# A minibinder against a 2'-5' RNA ligase family protein

The starting design is a 78-residue minibinder that meets its target with two helices and a loop. The target is a 2'-5' RNA ligase family protein from the Rhizobium/Agrobacterium group.

Target sequence: MTLPPIIVTAHAAPDDMAYFDQMRRKHFPPHRNFLNAHITLFHHLPGRVFGEASGVAQEVVAQTQPFTAEVSGVRHLGGGVAFEIMSLELETLRANLFRAFGSWPGPQDRQKFKPHITVQNKVEKASADALYEALRTGAEPRHITILGIDLWDYLGGPWGHRAFLPFPQ

Starting binder: MTYEEKLALFIQDNVFGSRYPSDLKTLKLVLKEFPGADVEEAKDLIDEVFDEYKLFLEFMSDQDGIDKDKIKFKKFND

Computed backbone of the complex, before any changes:
Amino acid sequence: MTLPPIIVTAHAAPDDMAYFDQMRRKHFPPHRNFLNAHITLFHHLPGRVFGEASGVAQEVVAQTQPFTAEVSGVRHLGGGVAFEIMSLELETLRANLFRAFGSWPGPQDRQKFKPHITVQNKVEKASADALYEALRTGAEPRHITILGIDLWDYLGGPWGHRAFLPFPQ
Amino acid sequence: MTYEEKLALFIQDNVFGSRYPSDLKTLKLVLKEFPGADVEEAKDLIDEVFDEYKLFLEFMSDQDGIDKDKIKFKKFND
Repeated sequence: MTLPPIIVTAHAAPDDMAYFDQMRRKHFPPHRNFLNAHITLFHHLPGRVFGEASGVAQEVVAQTQPFTAEVSGVRHLGGGVAFEIMSLELETLRANLFRAFGSWPGPQDRQKFKPHITVQNKVEKASADALYEALRTGAEPRHITILGIDLWDYLGGPWGHRAFLPFPQ
Repeated sequence: MTYEEKLALFIQDNVFGSRYPSDLKTLKLVLKEFPGADVEEAKDLIDEVFDEYKLFLEFMSDQDGIDKDKIKFKKFND
């Protein structure tokens, strides 16, 4: 693939993500899991626009302060489970990036933004049902601090990190 | 970039940027942008890029839980 597609994720504080990383390592089949826990903002920007995308994203990021997001809901994926994120600030950041990226975001990124952290997929329905019920009834709300965004290359497996764009402190 | 790289990237950008990827529509765009292109070579490359896009959608569905069913592929003889 010439010039890999670009992925954009929210950069949460590593200590805040540790629980979700542990959950993903525990519940995501290891032979199918290529990623740590993450919060995707854009699944696809054209690889050819990396320099321009980085520049416009930096302008948005430079006007954003660190903020806390609430992780409290649970979503059943059919073959797995994700946590849902509730944050007006994250929605605002995503909307500002979407506007700045113009026509670049792919079709998946033009649907309603529903931020989440996937911790399990590609398991049998019974396993997904069990985890979903356990988390829906037992999981306590958590807060994560968002410190910036990351840009990645899609490489067909583990993503290749390209850049971290921090919010000003 | 070489001609082959320019052709592959053009096809990639038109396919991955589409909710309704169509091999016929993509071929028409290729022949317009690259008037000297070999038709059978272009068709083969479009098929390869369709396969790559399907793999990308499956990967993102698996790893990130996106709904890949929102992308509808249209093949000329389907």

Binder helix 1 lies along the target's N-terminus. Helix 3 runs past the target's Y154 and W159 toward H38, H43 and H116, and the following loop rests against target residues P107, Q108 and Q111. All structures and binding effects here are a model's predictions, presumably plausible but not measured. Each variant is built on the incumbent, the best design so far, and compared with it.

## The histidine cluster and the aromatic patch

The first variant combines L9A and D64H. Binder L9 touches the target's L3, while D64 hydrogen-bonds to target H38, T40 and H43. Predicted affinity is far lower. H64 keeps the bonds to H38 and T40 but loses the one to H43, and A9 only grazes target T2. A bulky ring may crowd the cluster, though the lost leucine contact could also be responsible.

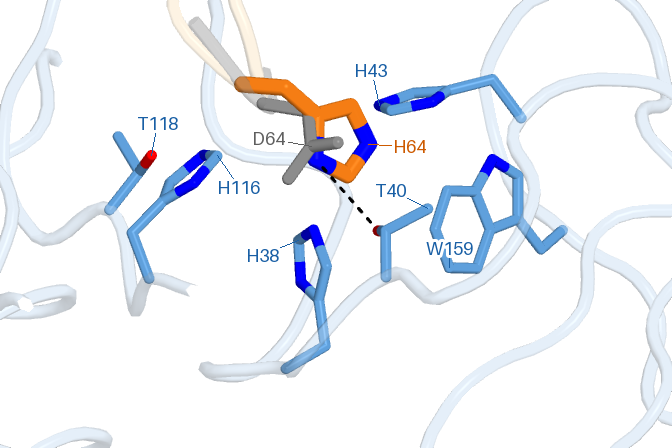
D64H among target H38, T40, H43 and W159, with the old side chain gray, the new one orange and target residues blue. Here and below, any dashes link polar atoms that lie close in one sampled model; the discussion ignores those that don't recur across predictions.

Next come F59Q and S61N. Binder F59 rests on a patch that includes the target's F34, L35, Y154 and W159, and the S61 backbone bonds to target N121. The prediction is essentially unchanged, so the starting design stays. Q59 hydrogen-bonds to target W159 and the backbone of G156 and G157, while N61 adds a bond to K122. These polar contacts may offset the lost ring.

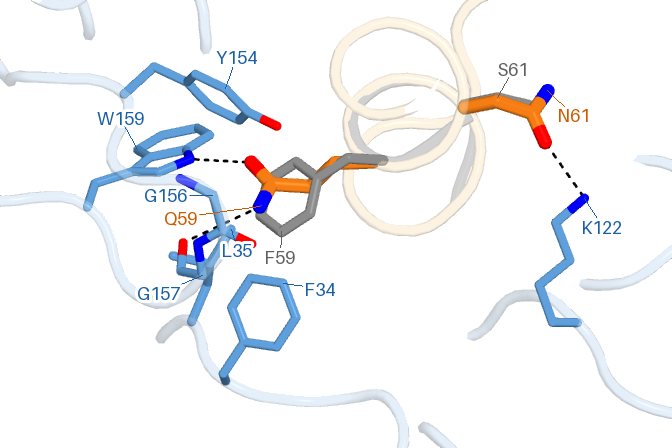
F59Q and S61N with target F34, K122, Y154 and W159.

## Helices 1 and 3

In helix 1, F16Y is paired with G17S. Binder F16 touches the target's M1, P5 and H44, whereas G17 scarcely reaches P107. This variant comes out ahead in the prediction and becomes the incumbent. Y16 retains P5 and H44, S17 remains peripheral, and binder A8, L9 and Q12 gain contacts with the target's first two residues. Neither new hydroxyl makes an evident bond to the target. Replacing flexible glycine might steady the helix, but the contacts do not settle the cause.

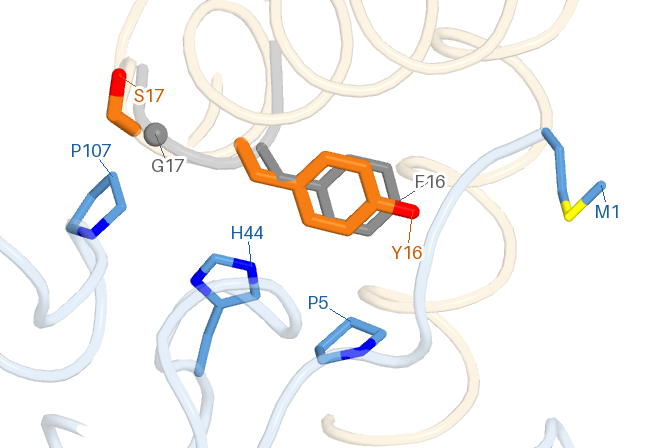
F16Y and G17S near target M1, P5, H44 and P107.

F59D and D67N alter the ring on the aromatic patch and a loop residue whose backbone bonds to target Q108. The calculation has no clear preference, and neither is kept. D59 contacts only target Y154, with a hydrogen bond, and N67 nearly loses Q108. Binder M60 gains contacts with target H43 and Y154, perhaps compensating. The ring at 59 appears more dispensable than its broad footprint suggests.

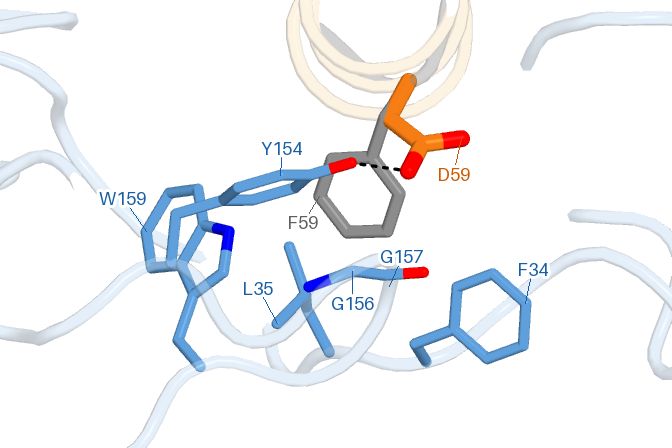
F59D beside target F34, Y154 and W159.

Y16F restores the phenylalanine facing target P5 and H44, while E52R replaces a glutamate bonded to target T2. Predicted affinity holds level, leaving the incumbent in place. F16 touches the same two residues, and R52 lies against target M1. Unless the mutations cancel, the tyrosine hydroxyl probably contributes little.

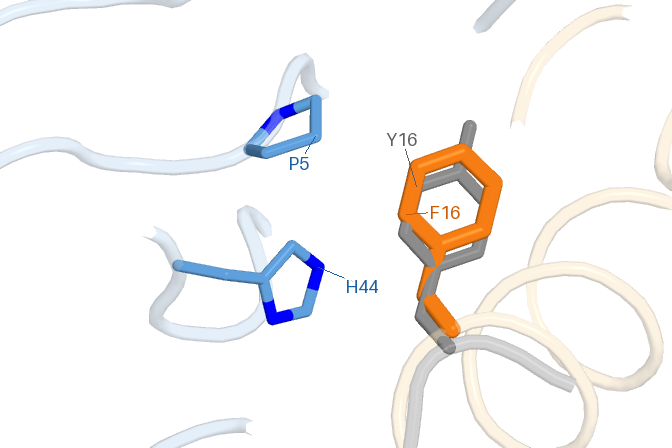
Y16F against target P5 and H44.

F56Y and Q63R both fall in helix 3. Binder F56 contacts the target's P5, H44 and Y154, and Q63 hydrogen-bonds to target R24 and the backbone of R32 and F34. The pair is strongly disfavored by the calculation. The model cannot place this variant reliably, so its contacts are unknown. An arginine beside target R24 and R32 could be repelled, or the added hydroxyl at 56 may not fit.

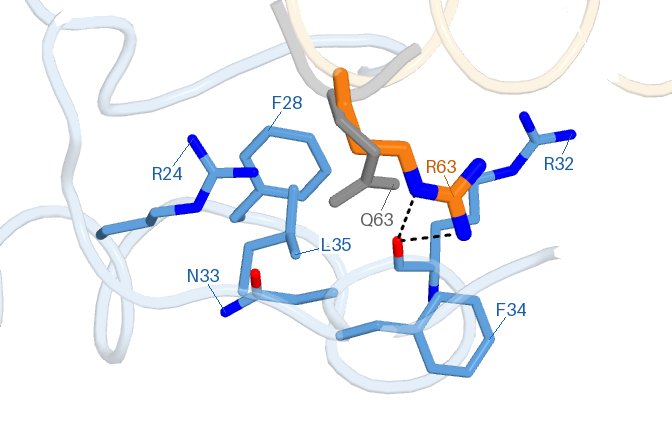
Q63R with target R24, R32, F34 and L35.

## The end of helix 3 and the loop

The next variant carries D64T and K70L. In the incumbent, D64 bonds to target T40 and H43, while K70 only brushes Q111. The pair is predicted to boost binding, and both mutations are carried forward. T64 keeps the H43 bond and adds contact with target W159, while L70 settles against P107, Q108 and Q111. Leucine may bury more surface here, and neutral threonine should cost less to strip of water than aspartate. Their separate contributions are unknown.

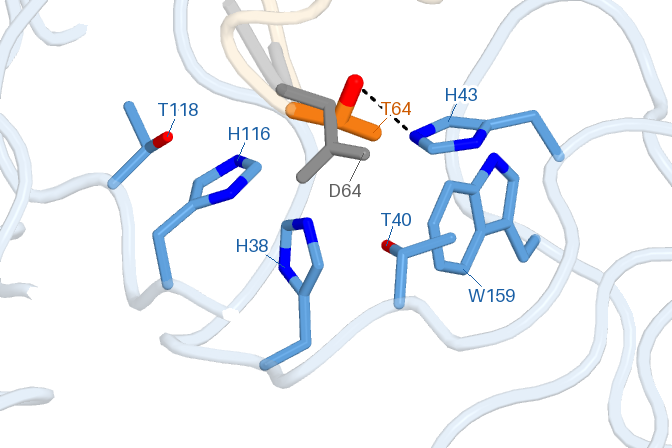
D64T among target H38, T40, H43 and W159.

S61E and T64G change the residue whose backbone binds target N121 and remove the threonine contacting H43 and W159. The result is a predicted tie, and the incumbent stands. E61 forms a salt bridge with target K122, while G64 makes only glancing contacts. Either the bridge compensates or the threonine side chain supplies little.

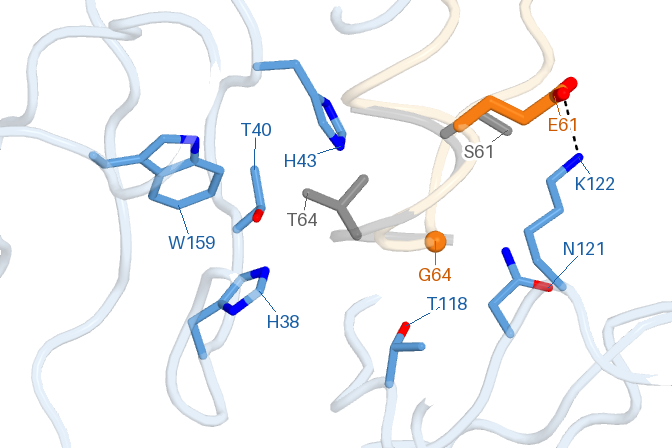
T64G and S61E with target H43, N121, K122 and W159.

In the loop, I66V shortens a side chain touching target H43 and Q108, and D67S changes the neighbor bonded to Q108. Predicted binding hardly moves, so neither is retained. All these contacts persist. Valine preserves isoleucine's branched shape, and a backbone bond does not require aspartate.

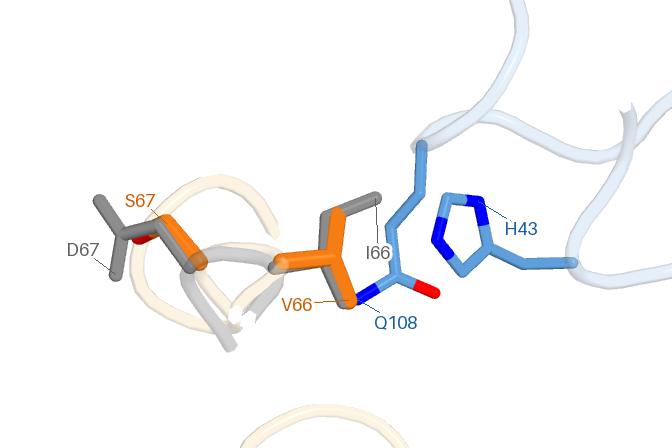
I66V and D67S beside target H43 and Q108.

S61H accompanies I71W. Binder S61 holds target N121 through its backbone, and I71 rests on P107. The variant comes out behind in the prediction. H61 keeps its bond, but W71 only skims the target. Binder D67 and L70 lose contacts with target Q108 and P107, respectively, and binder D62 loses a salt bridge to target R32. The large indole may displace the loop, although H61 cannot be excluded.

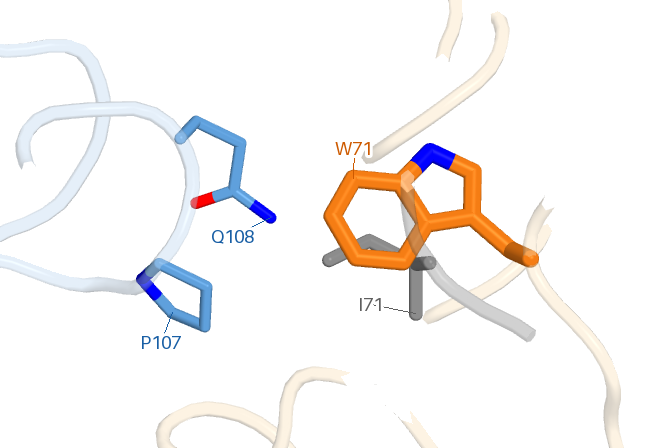
I71W near target P107 and Q108.

## Positions 59 to 62 and the flanking loops

M60L and I66L introduce two leucines. Binder M60 reaches the target's I7, H43 and W159, while I66 touches H43 and Q108. A large predicted loss follows. L66 keeps both partners, but L60 retains only H43. This suggests that methionine's long, flexible chain fits where a shorter, branched one cannot, though the altered branching at 66 may also matter.

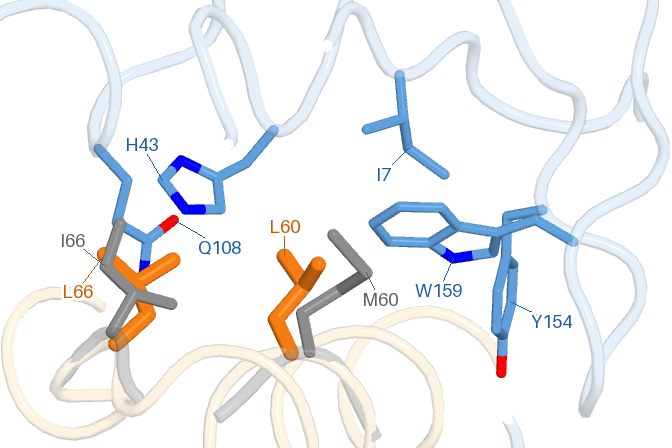
M60L and I66L with target I7, H43, Q108 and W159.

D62A and I71A trim an aspartate that forms salt bridges with target R32 and K122, and the isoleucine on P107. Together they are predicted to diminish binding sharply. No dependable binding orientation emerges. Alanine can neither pair with those charges nor cover as much of the proline, so either change could be responsible.

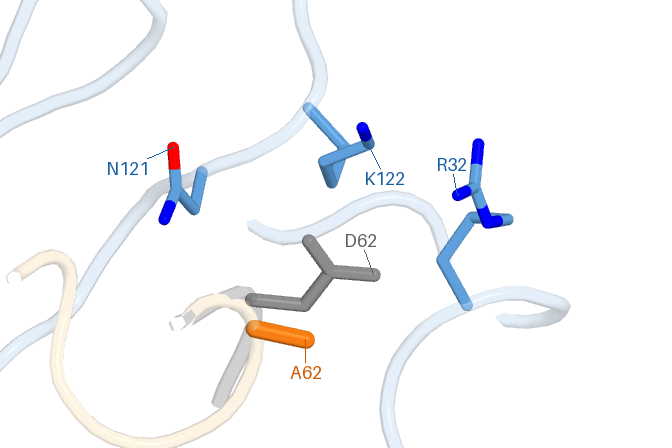
D62A, overlaid on the incumbent's pose, with target R32, N121 and K122.

F59W and D62Y enlarge the ring on the aromatic patch and replace that same bridging aspartate. Predicted affinity is lower. W59 gains a bond to the target's G156 backbone but loses W159, while Y62 touches F28, R32 and K122 without salt bridges. Since position 59 tolerates quite different residues in earlier variants, the missing charge is the likelier cause, although tryptophan may simply be too large.

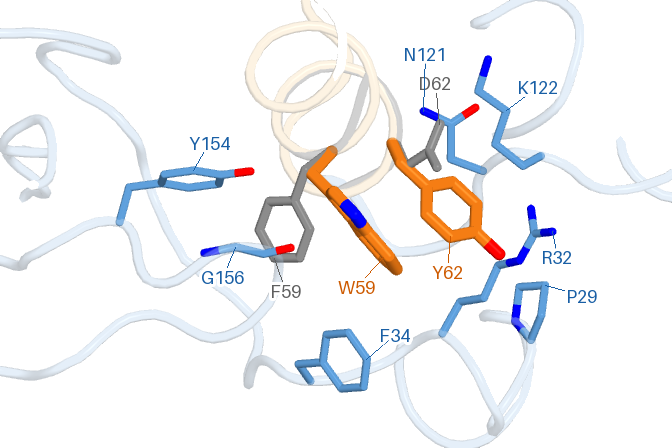
F59W and D62Y with target R32, F34, K122 and Y154.

R19I and S61K alter a loop residue touching target P107 and the serine bonded to N121. The variant is neither favored nor disfavored, and is set aside. I19 still touches P107, but K61 drifts from N121. Binder D62 also loses its bridge to target R32 while keeping K122, which suggests that the R32 bridge is expendable.

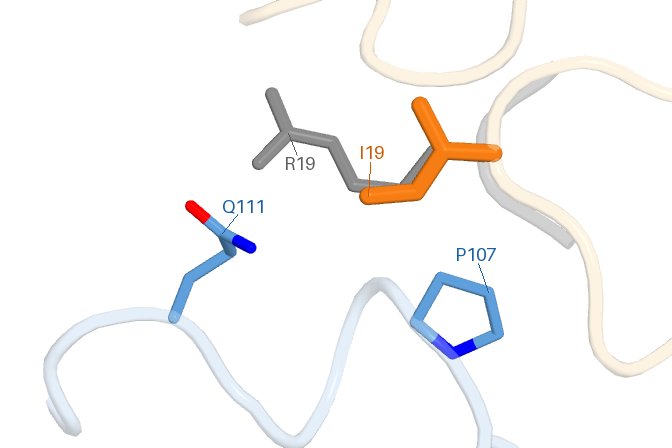
R19I near target P107 and Q111.

M60F and L70R replace the methionine contacting target I7, H43 and W159, and the leucine spanning P107, Q108 and Q111. The pair falls far behind in the prediction. F60 keeps its partners and adds target Y154, but binder T64 loses H43, and R70 holds only target Q111. The rigid ring may push the helix off H43, while arginine gives up leucine's nonpolar fit.

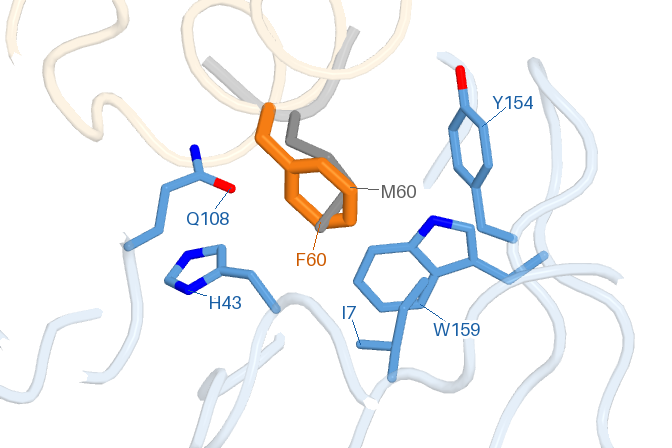
M60F among target I7, H43, Y154 and W159.

## The complete interface

The best design carries F16Y, G17S, D64T and K70L. Its predicted affinity is higher than the starting design's, and its interface is modelled with confidence.

Final binder: MTYEEKLALFIQDNVYSSRYPSDLKTLKLVLKEFPGADVEEAKDLIDEVFDEYKLFLEFMSDQTGIDKDLIKFKKFND

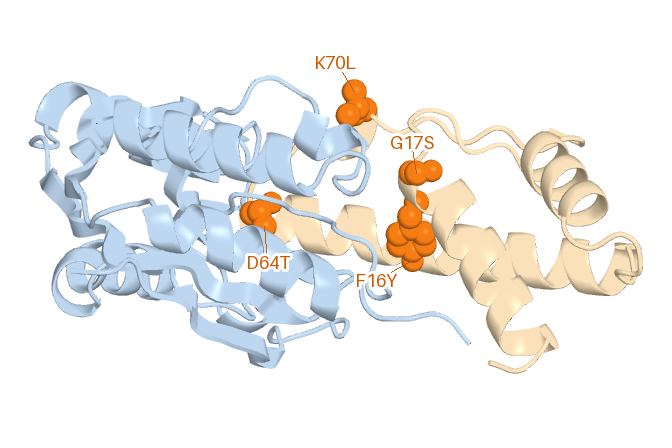
The final complex, with the target pale blue, the binder pale orange and the side chains that differ from the start as orange spheres.

Because mutations come in pairs, the lessons for single positions are inferences. The predictions favor a flexible methionine at binder position 60, reaching target I7, H43 and W159, and an acid at 62, facing target K122. They support keeping binder F56 against target H44 and Y154, and glutamine at 63 for its hydrogen bonds around target R24. A small residue such as threonine suits binder position 64, while medium-sized aliphatic side chains at 70 and 71 suit the surface around target P107. In helix 1, the favored arrangement keeps L9, an aromatic ring at 16 and serine at 17.

Binder positions 19, 52, 59, 61 and 67 look more permissive, and extra polar bonds at 59 and 61 bring no net predicted gain. The calculation disfavors variants with leucine or phenylalanine at 60, an uncharged residue at 62, arginine at 63 or 70, histidine at 64, or alanine or tryptophan at 71.